# Recognition of the methyltransferase RsmA by a minibinder

The target is RsmA from Pasteurellaceae, the enzyme that dimethylates two adjacent adenines in 16S ribosomal RNA. Its binding site combines a β-strand available for backbone pairing with flanking helices that bear hydrophobic and charged side chains.

Target sequence: MNSKKHLGHTARKRFGQNFLHDDNVIQGIVAAIYPQKDQFLVEIGPGLGALTEPVGELVDHLTVVELDRDLAERLRHPFLHHKITVIETDAMQFDFAQLYQEAKLAEKNQKMRVFGNLPYNISTPLMFHLFKYHDCIQDMHFMLQKEVVKRLCAGPNSKAYGRLTIMAQYFCQVMPVLEV

Starting binder, 65 residues: MSRRLEGRFKNFAFEAWLDDDGIAHFTIRAVDDDDLDDDDIEELIRLVEKHMLQLAEAAARARAR

Modelled complex:
Amino acid sequence: MNSKKHLGHTARKRFGQNFLHDDNVIQGIVAAIYPQKDQFLVEIGPGLGALTEPVGELVDHLTVVELDRDLAERLRHPFLHHKITVIETDAMQFDFAQLYQEAKLAEKNQKMRVFGNLPYNISTPLMFHLFKYHDCIQDMHFMLQKEVVKRLCAGPNSKAYGRLTIMAQYFCQVMPVLEV
Amino acid sequence: MSRRLEGRFKNFAFEAWLDDDGIAHFTIRAVDDDDLDDDDIEELIRLVEKHMLQLAEAAARARAR
Repeated sequence: MNSKKHLGHTARKRFGQNFLHDDNVIQGIVAAIYPQKDQFLVEIGPGLGALTEPVGELVDHLTVVELDRDLAERLRHPFLHHKITVIETDAMQFDFAQLYQEAKLAEKNQKMRVFGNLPYNISTPLMFHLFKYHDCIQDMHFMLQKEVVKRLCAGPNSKAYGRLTIMAQYFCQVMPVLEV
Repeated sequence: MSRRLEGRFKNFAFEAWLDDDGIAHFTIRAVDDDDLDDDDIEELIRLVEKHMLQLAEAAARARAR
């Protein structure tokens, strides 16, 4: 029996989402986003919250959109007592204009700042979805770790499973270029 | 240090770069308030994908070096 099944079946779905472990890397990303206290930030796919907490410490309000129920519950934990709003939904189904209206951002002469650490194969459809709301969004900042791409291409166990190697080879040809 | 790719389409400016920690960044910023139709959105997505491919190609060449 695979140990992943006994350690938490939902964790297997999130392995590609939880690779931000280095505090220096996290701080560099936060600095690149450059959040300001009174800005309205929206994080898509926060995962285990590696960016969520440090960004939330810098702004008055951070909204996160997370599809995975277990991850969303973890992000609602009382230790994240800053102004973090967790919306448990598929970002592809989320009405960003409704959030814009409910937060009364037009009256404040503000737009949303969207950021996320996203895998390539859902990034293109998600960007198309987000661009429909371009009137409500100031900027979008996406981030990809090249080590995730390297891991997919090298796959520690992909040699034992030829089908995984084929999938990884597709990602090696396309995703490394796009996951920079 | 790392190469920064820049582009613009209508009222959007976009940038892509690989930072020193190996994180790829891609930003899109609105510079004007213009409406986009579906054809405009499709074209913008194609340009974004092109720049992402160029950035990763540059990163791959740097590693081969």

The binder's third strand runs along the target's strand, with binder A24, F26 and I28 making backbone hydrogen bonds to target L144, F142 and M140. From the binder's helix, I41 and I45 rest against target F128 and F131.

All structures and binding effects described here, however plausible, are computed rather than measured. Each candidate is made from the best design so far, the incumbent, and compared with it.

## 1. A30->F and D34->E

The predicted effect of A30->F with D34->E, judged against the starting design, is an improvement in binding. In the binder's loop, A30 offers only a backbone hydrogen bond to target Q138. Phenylalanine keeps that bond and lays its ring against target F131, H134, I137 and M140. Binder E34 makes a backbone hydrogen bond to target H134, which the aspartate only grazed.

Covering a largely nonpolar patch is a plausible source of the gain, although neither mutation is tested alone. Both are carried forward.

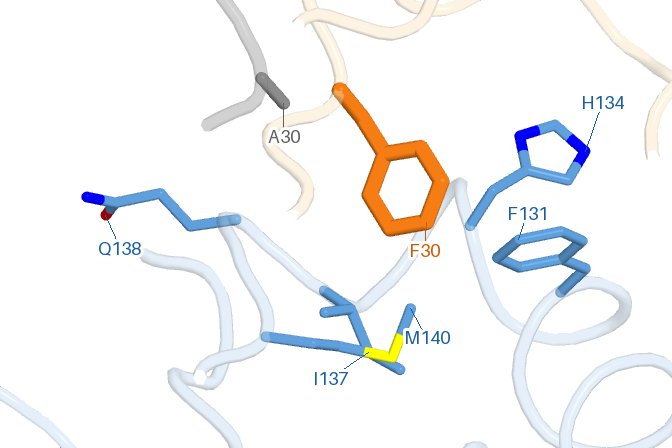
A30->F beside target F131, H134, I137, Q138 and M140, with the old side chain gray, the new one orange and target residues blue. In every panel, a dashed line is a polar contact in that particular model; the text counts only contacts that most of the models share.

## 2. I45->V and A56->I

With I45->V and A56->I, affinity is estimated to be close to the incumbent's. Both lie in the binder's helix. As the pose shifts, V45 retains target F128 and F131 and adds M127, while position 56 trades target Q173 for L152 and A168. Contacts lost from the binder's strands may offset this new packing. The incumbent stays.

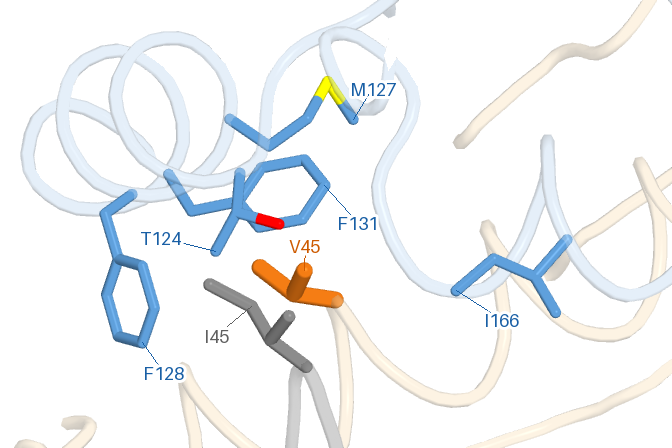
I45->V with target T124, M127, F128, F131 and I166.

## 3. A24->L and L53->A

Predicted affinity for the candidate with A24->L and L53->A stays about the same. Binder L24 keeps the strand's bond to target L144 and its contact with F171, and also reaches target M175. In the helix, alanine gives up only glancing contacts with target Q169 and Q173. The mutations may each matter little, or may cancel; neither is kept.

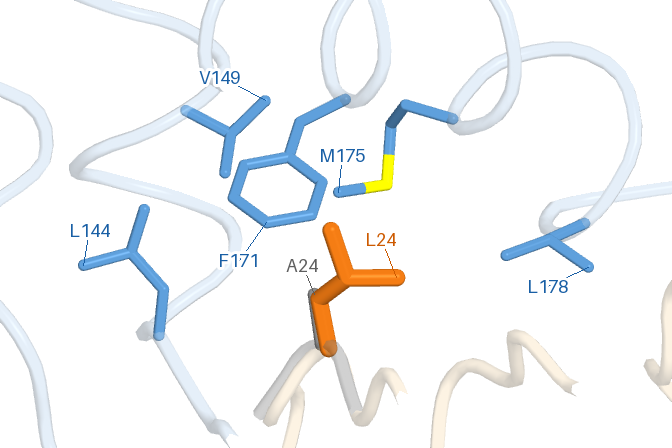
A24->L with target L144, V149, F171, M175 and L178.

## 4. I45->V

With I45->V alone, the modelled complex seems just as tightly bound. Valine, like isoleucine, is branched and nonpolar, and it meets the same target rings, F128 and F131. The extra carbon appears dispensable in this pose, and the incumbent stands.

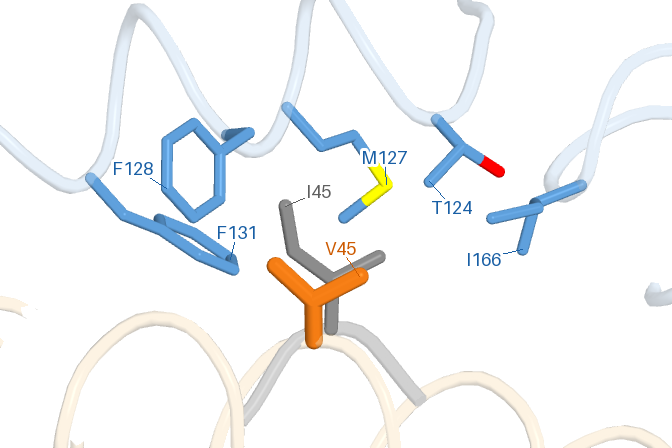
I45->V near target M127, F128 and F131.

## 5. L5->F and T27->I

The binder with L5->F and T27->I is predicted to be a weaker hit than the incumbent. On its first strand, L5 touches target V174 and L178, whereas phenylalanine finds no stable partner. On the third, I27 lies against target H141 as threonine did. The pose shifts, and binder A16, W17 and F26 lose contacts. A poorly fitting ring could be responsible, but the two mutations are not separated, and both are dropped.

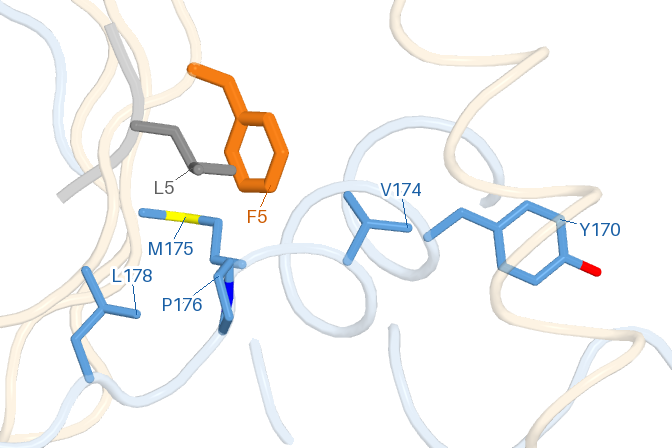
L5->F with target Y170, V174, M175, P176 and L178.

## 6. G22->D and E49->L

Given G22->D and E49->L, the candidate is expected to surpass the incumbent in binding. Binder G22, in the third strand, has a backbone hydrogen bond to target K146; aspartate instead lies against that lysine, bringing a complementary charge. In the helix, E49 contacts target I166, while leucine only brushes target T124 and M127.

The binder resettles, so that its M52 meets target L144, its I45 reaches target M127, and its D32 forms a salt bridge with target K111. The benefit may lie in this wider rearrangement. Both mutations are carried forward.

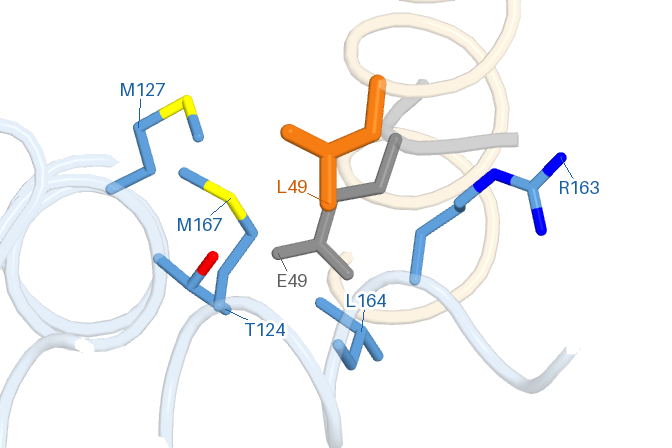
E49->L, with the old binder laid onto the new pose, near target T124, M127, R163, L164 and M167.

## 7. D21->L and D32->N

The computed effect of D21->L with D32->N is a large reduction in binding. Both remove negative charges from binder loops. L21 keeps target V25, adds target N24 and ends a close approach of like charges with the target's own D22. Neutral N32, however, loses the salt bridge to target K111, and the pose shifts. The missing ion pair may contribute, though either mutation could be costly. Neither is kept.

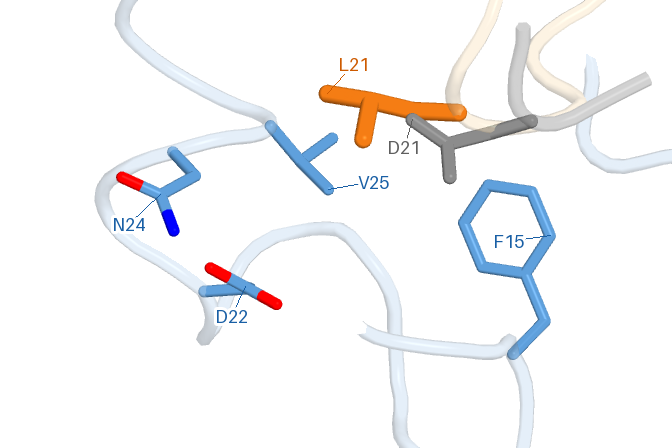
D21->L with target F15, D22, N24 and V25.

## 8. D21->N and L49->M

For D21->N with L49->M, affinity is estimated to be lower than the incumbent's. Binder N21 still touches target V25, and M49 merely skims target T124. Although binder D32 is unchanged, the pose moves and its salt bridge to target K111 again disappears. Relieving the apparent repulsion at binder position 21 has now twice accompanied a net loss, and the incumbent remains.

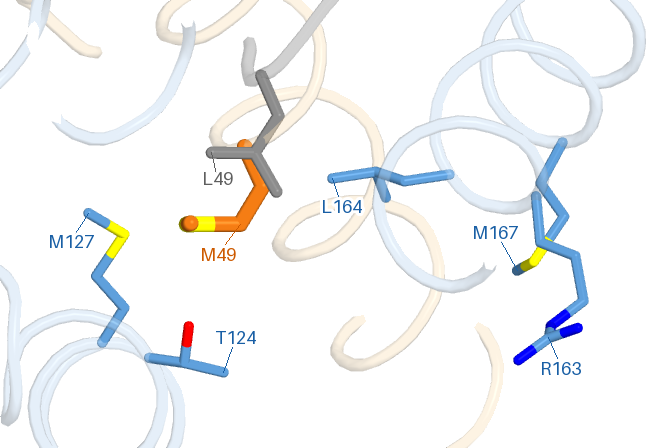
L49->M with target T124, M127, R163, L164 and M167.

## 9. L53->A

Predicted affinity for the L53->A candidate goes down. In the current pose, this helix leucine rests on target L152, and alanine makes no lasting contact. The binder shifts, separating its D32 from target K111 and its E42 from target F128. The same mutation was part of a neutral pair in candidate 3, perhaps because the leucine was then scarcely engaged. L53 is retained.

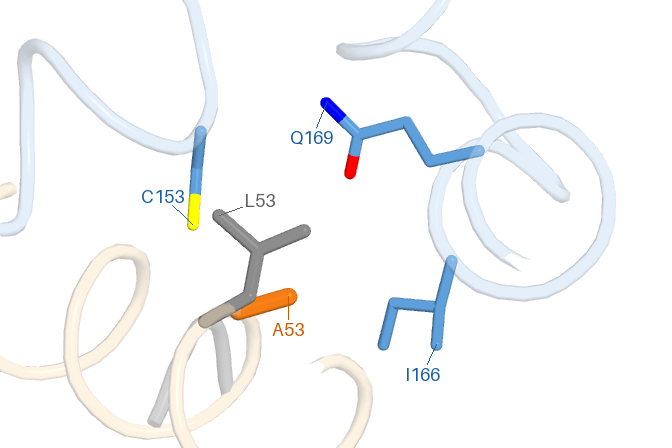
L53->A, with the old binder laid onto the new pose, near target C153, I166 and Q169.

## 10. A60->D

With A60->D, the modelled complex seems more tightly bound. Alanine, near the end of the binder's helix, has no regular partner. Aspartate forms salt bridges with target K146 and K150, whose attraction apparently outweighs the nearby negative charge of target E147. Elsewhere, binder D35 gains a hydrogen bond to target H134. This single mutation earns the credit and joins the incumbent.

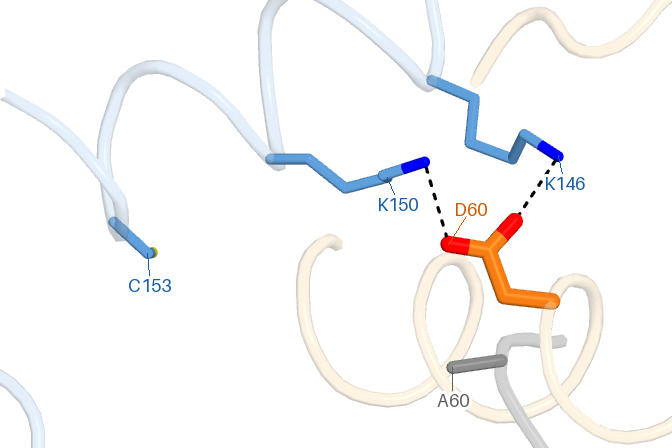
A60->D with target K146, K150 and C153.

## 11. A24->L and I28->V

The binder with A24->L and I28->V is predicted to be a far weaker hit. Both strand positions keep their backbone bonds, and L24 gains target V149 while V28 gains target F131. Binder F30 loses target D139, and binder D35 its bond to target H134, but these changes hardly explain so large a fall. Both mutations are discarded.

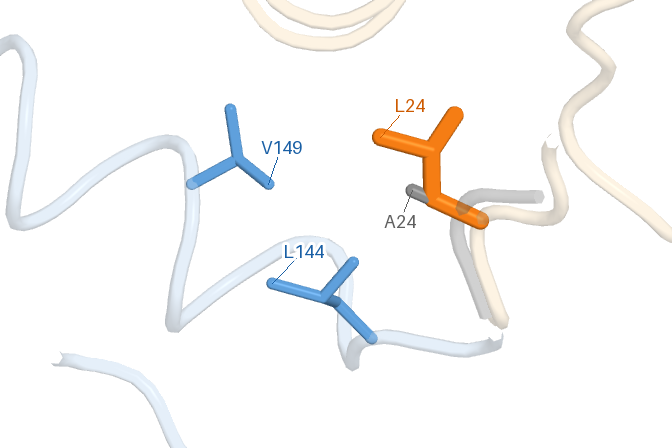
A24->L with target L144 and V149.

## 12. F26->I and R46->A

Given F26->I and R46->A, the candidate is expected to fall far short of the incumbent in binding. Binder I26 preserves the strand's bond to target F142 and adds packing against it. In the helix, A46 keeps target M167 and adds F171. Elsewhere, binder F30 loses target F131 and D139, and binder H25 loses target M143. The larger original side chains may help position the rest of the interface, and both are retained.

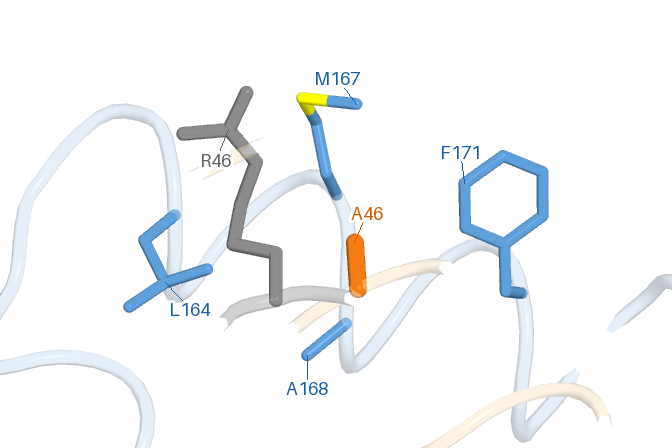
R46->A with target L164, M167, A168 and F171.

## 13. T27->Y and F30->R

The predicted effect of T27->Y with F30->R is a steep reduction in binding. Binder Y27 stays on target H141 and adds a hydrogen bond to target D139. Binder R30 hydrogen-bonds to target H134, but surrenders the ring's packing against target F131, I137 and M140 and brings positive charge near target K111. The new polar bonds seem a poor exchange for nonpolar burial, although tyrosine may share the blame. The incumbent stays.

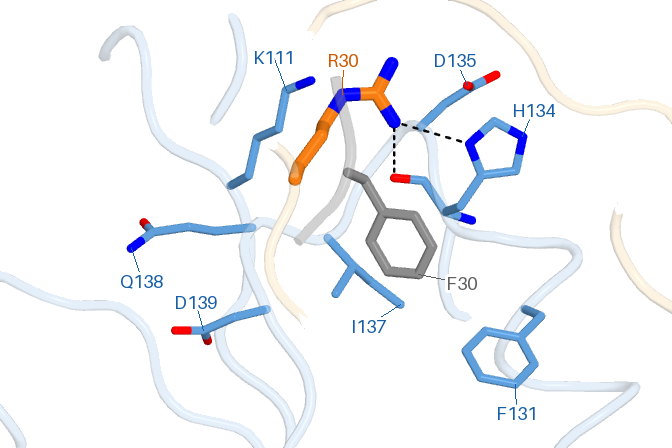
F30->R with target K111, F131, H134, I137 and Q138.

## 14. M52->Q

The M52->Q candidate's affinity is estimated to be far lower than the incumbent's. Methionine extends from the binder's helix onto target L144 and V149; glutamine hardly reaches them, and the pose shifts. The side chains are similar in length, so the likely difficulty is polarity: an amide is costly to bury against hydrocarbon. M52 is retained.

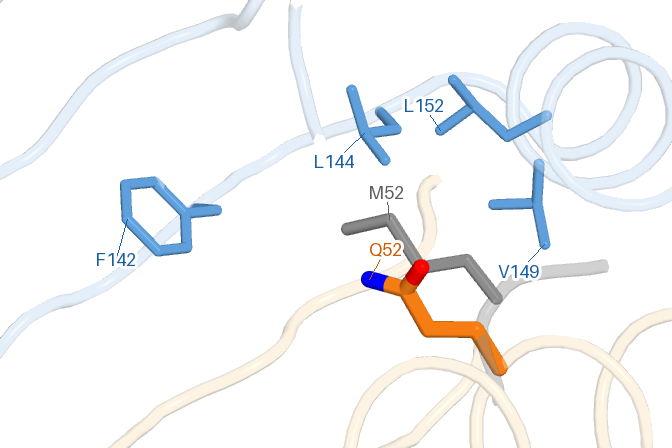
M52->Q with target F142, L144, V149 and L152.

## 15. F26->T

Predicted affinity for the F26->T candidate drops sharply. Threonine keeps the backbone bond to target F142 and even gains packing there, so local contacts do not explain the loss. Farther away, binder D32 loses target K111, and binder D35 and L36 lose their hydrogen bonds to target H134. Together with candidate 12, this suggests that the ring supports the binder's shape as smaller, β-branched residues cannot. The mutation is not kept.

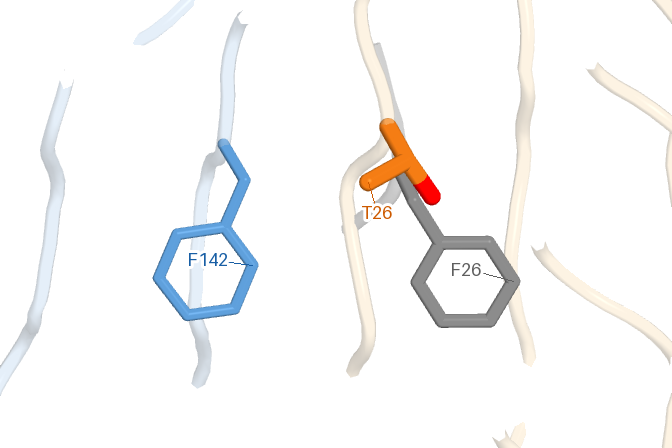
F26->T with target F142.

## The resulting design

The best design is candidate 10, which carries A30->F, D34->E, G22->D, E49->L and A60->D. It is predicted to bind far better than the starting design, and its interface is modelled with confidence.

Final sequence: MSRRLEGRFKNFAFEAWLDDDDIAHFTIRFVDDEDLDDDDIEELIRLVLKHMLQLAEAADRARAR

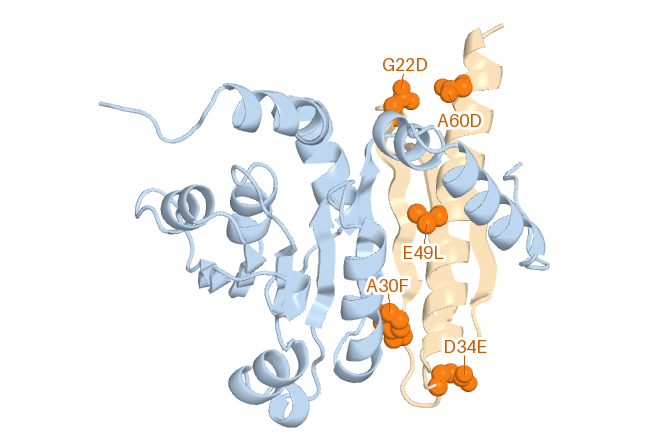
The whole final complex, with the target pale blue, the binder pale orange and side chains that differ from the start as orange spheres.

## What the target wants from a binder

The predictions favor a paired strand with nonpolar packing around it. Binder positions 22, 24, 26, 28 and 30 supply the backbone hydrogen bonds. Phenylalanine at 30 covers the patch around target F131, branched hydrophobic residues at 41 and 45 meet target F128 and F131, and binder M52 and L53 cover the surface around target V149. Phenylalanine is also preferred at 26, apparently for indirect reasons.

At the margins, the predictions favor acidic residues facing lysines: binder D32 pairs with target K111, binder D22 with target K146, and binder D60 with target K146 and K150.

They disfavor a polar amide at binder position 52, threonine at 26, and shortening L53 once it is engaged. Arginine at 30, phenylalanine at 5, loss of the aspartate at 21 or 32, and A24->L with I28->V also warrant caution, though that evidence comes only from paired mutations.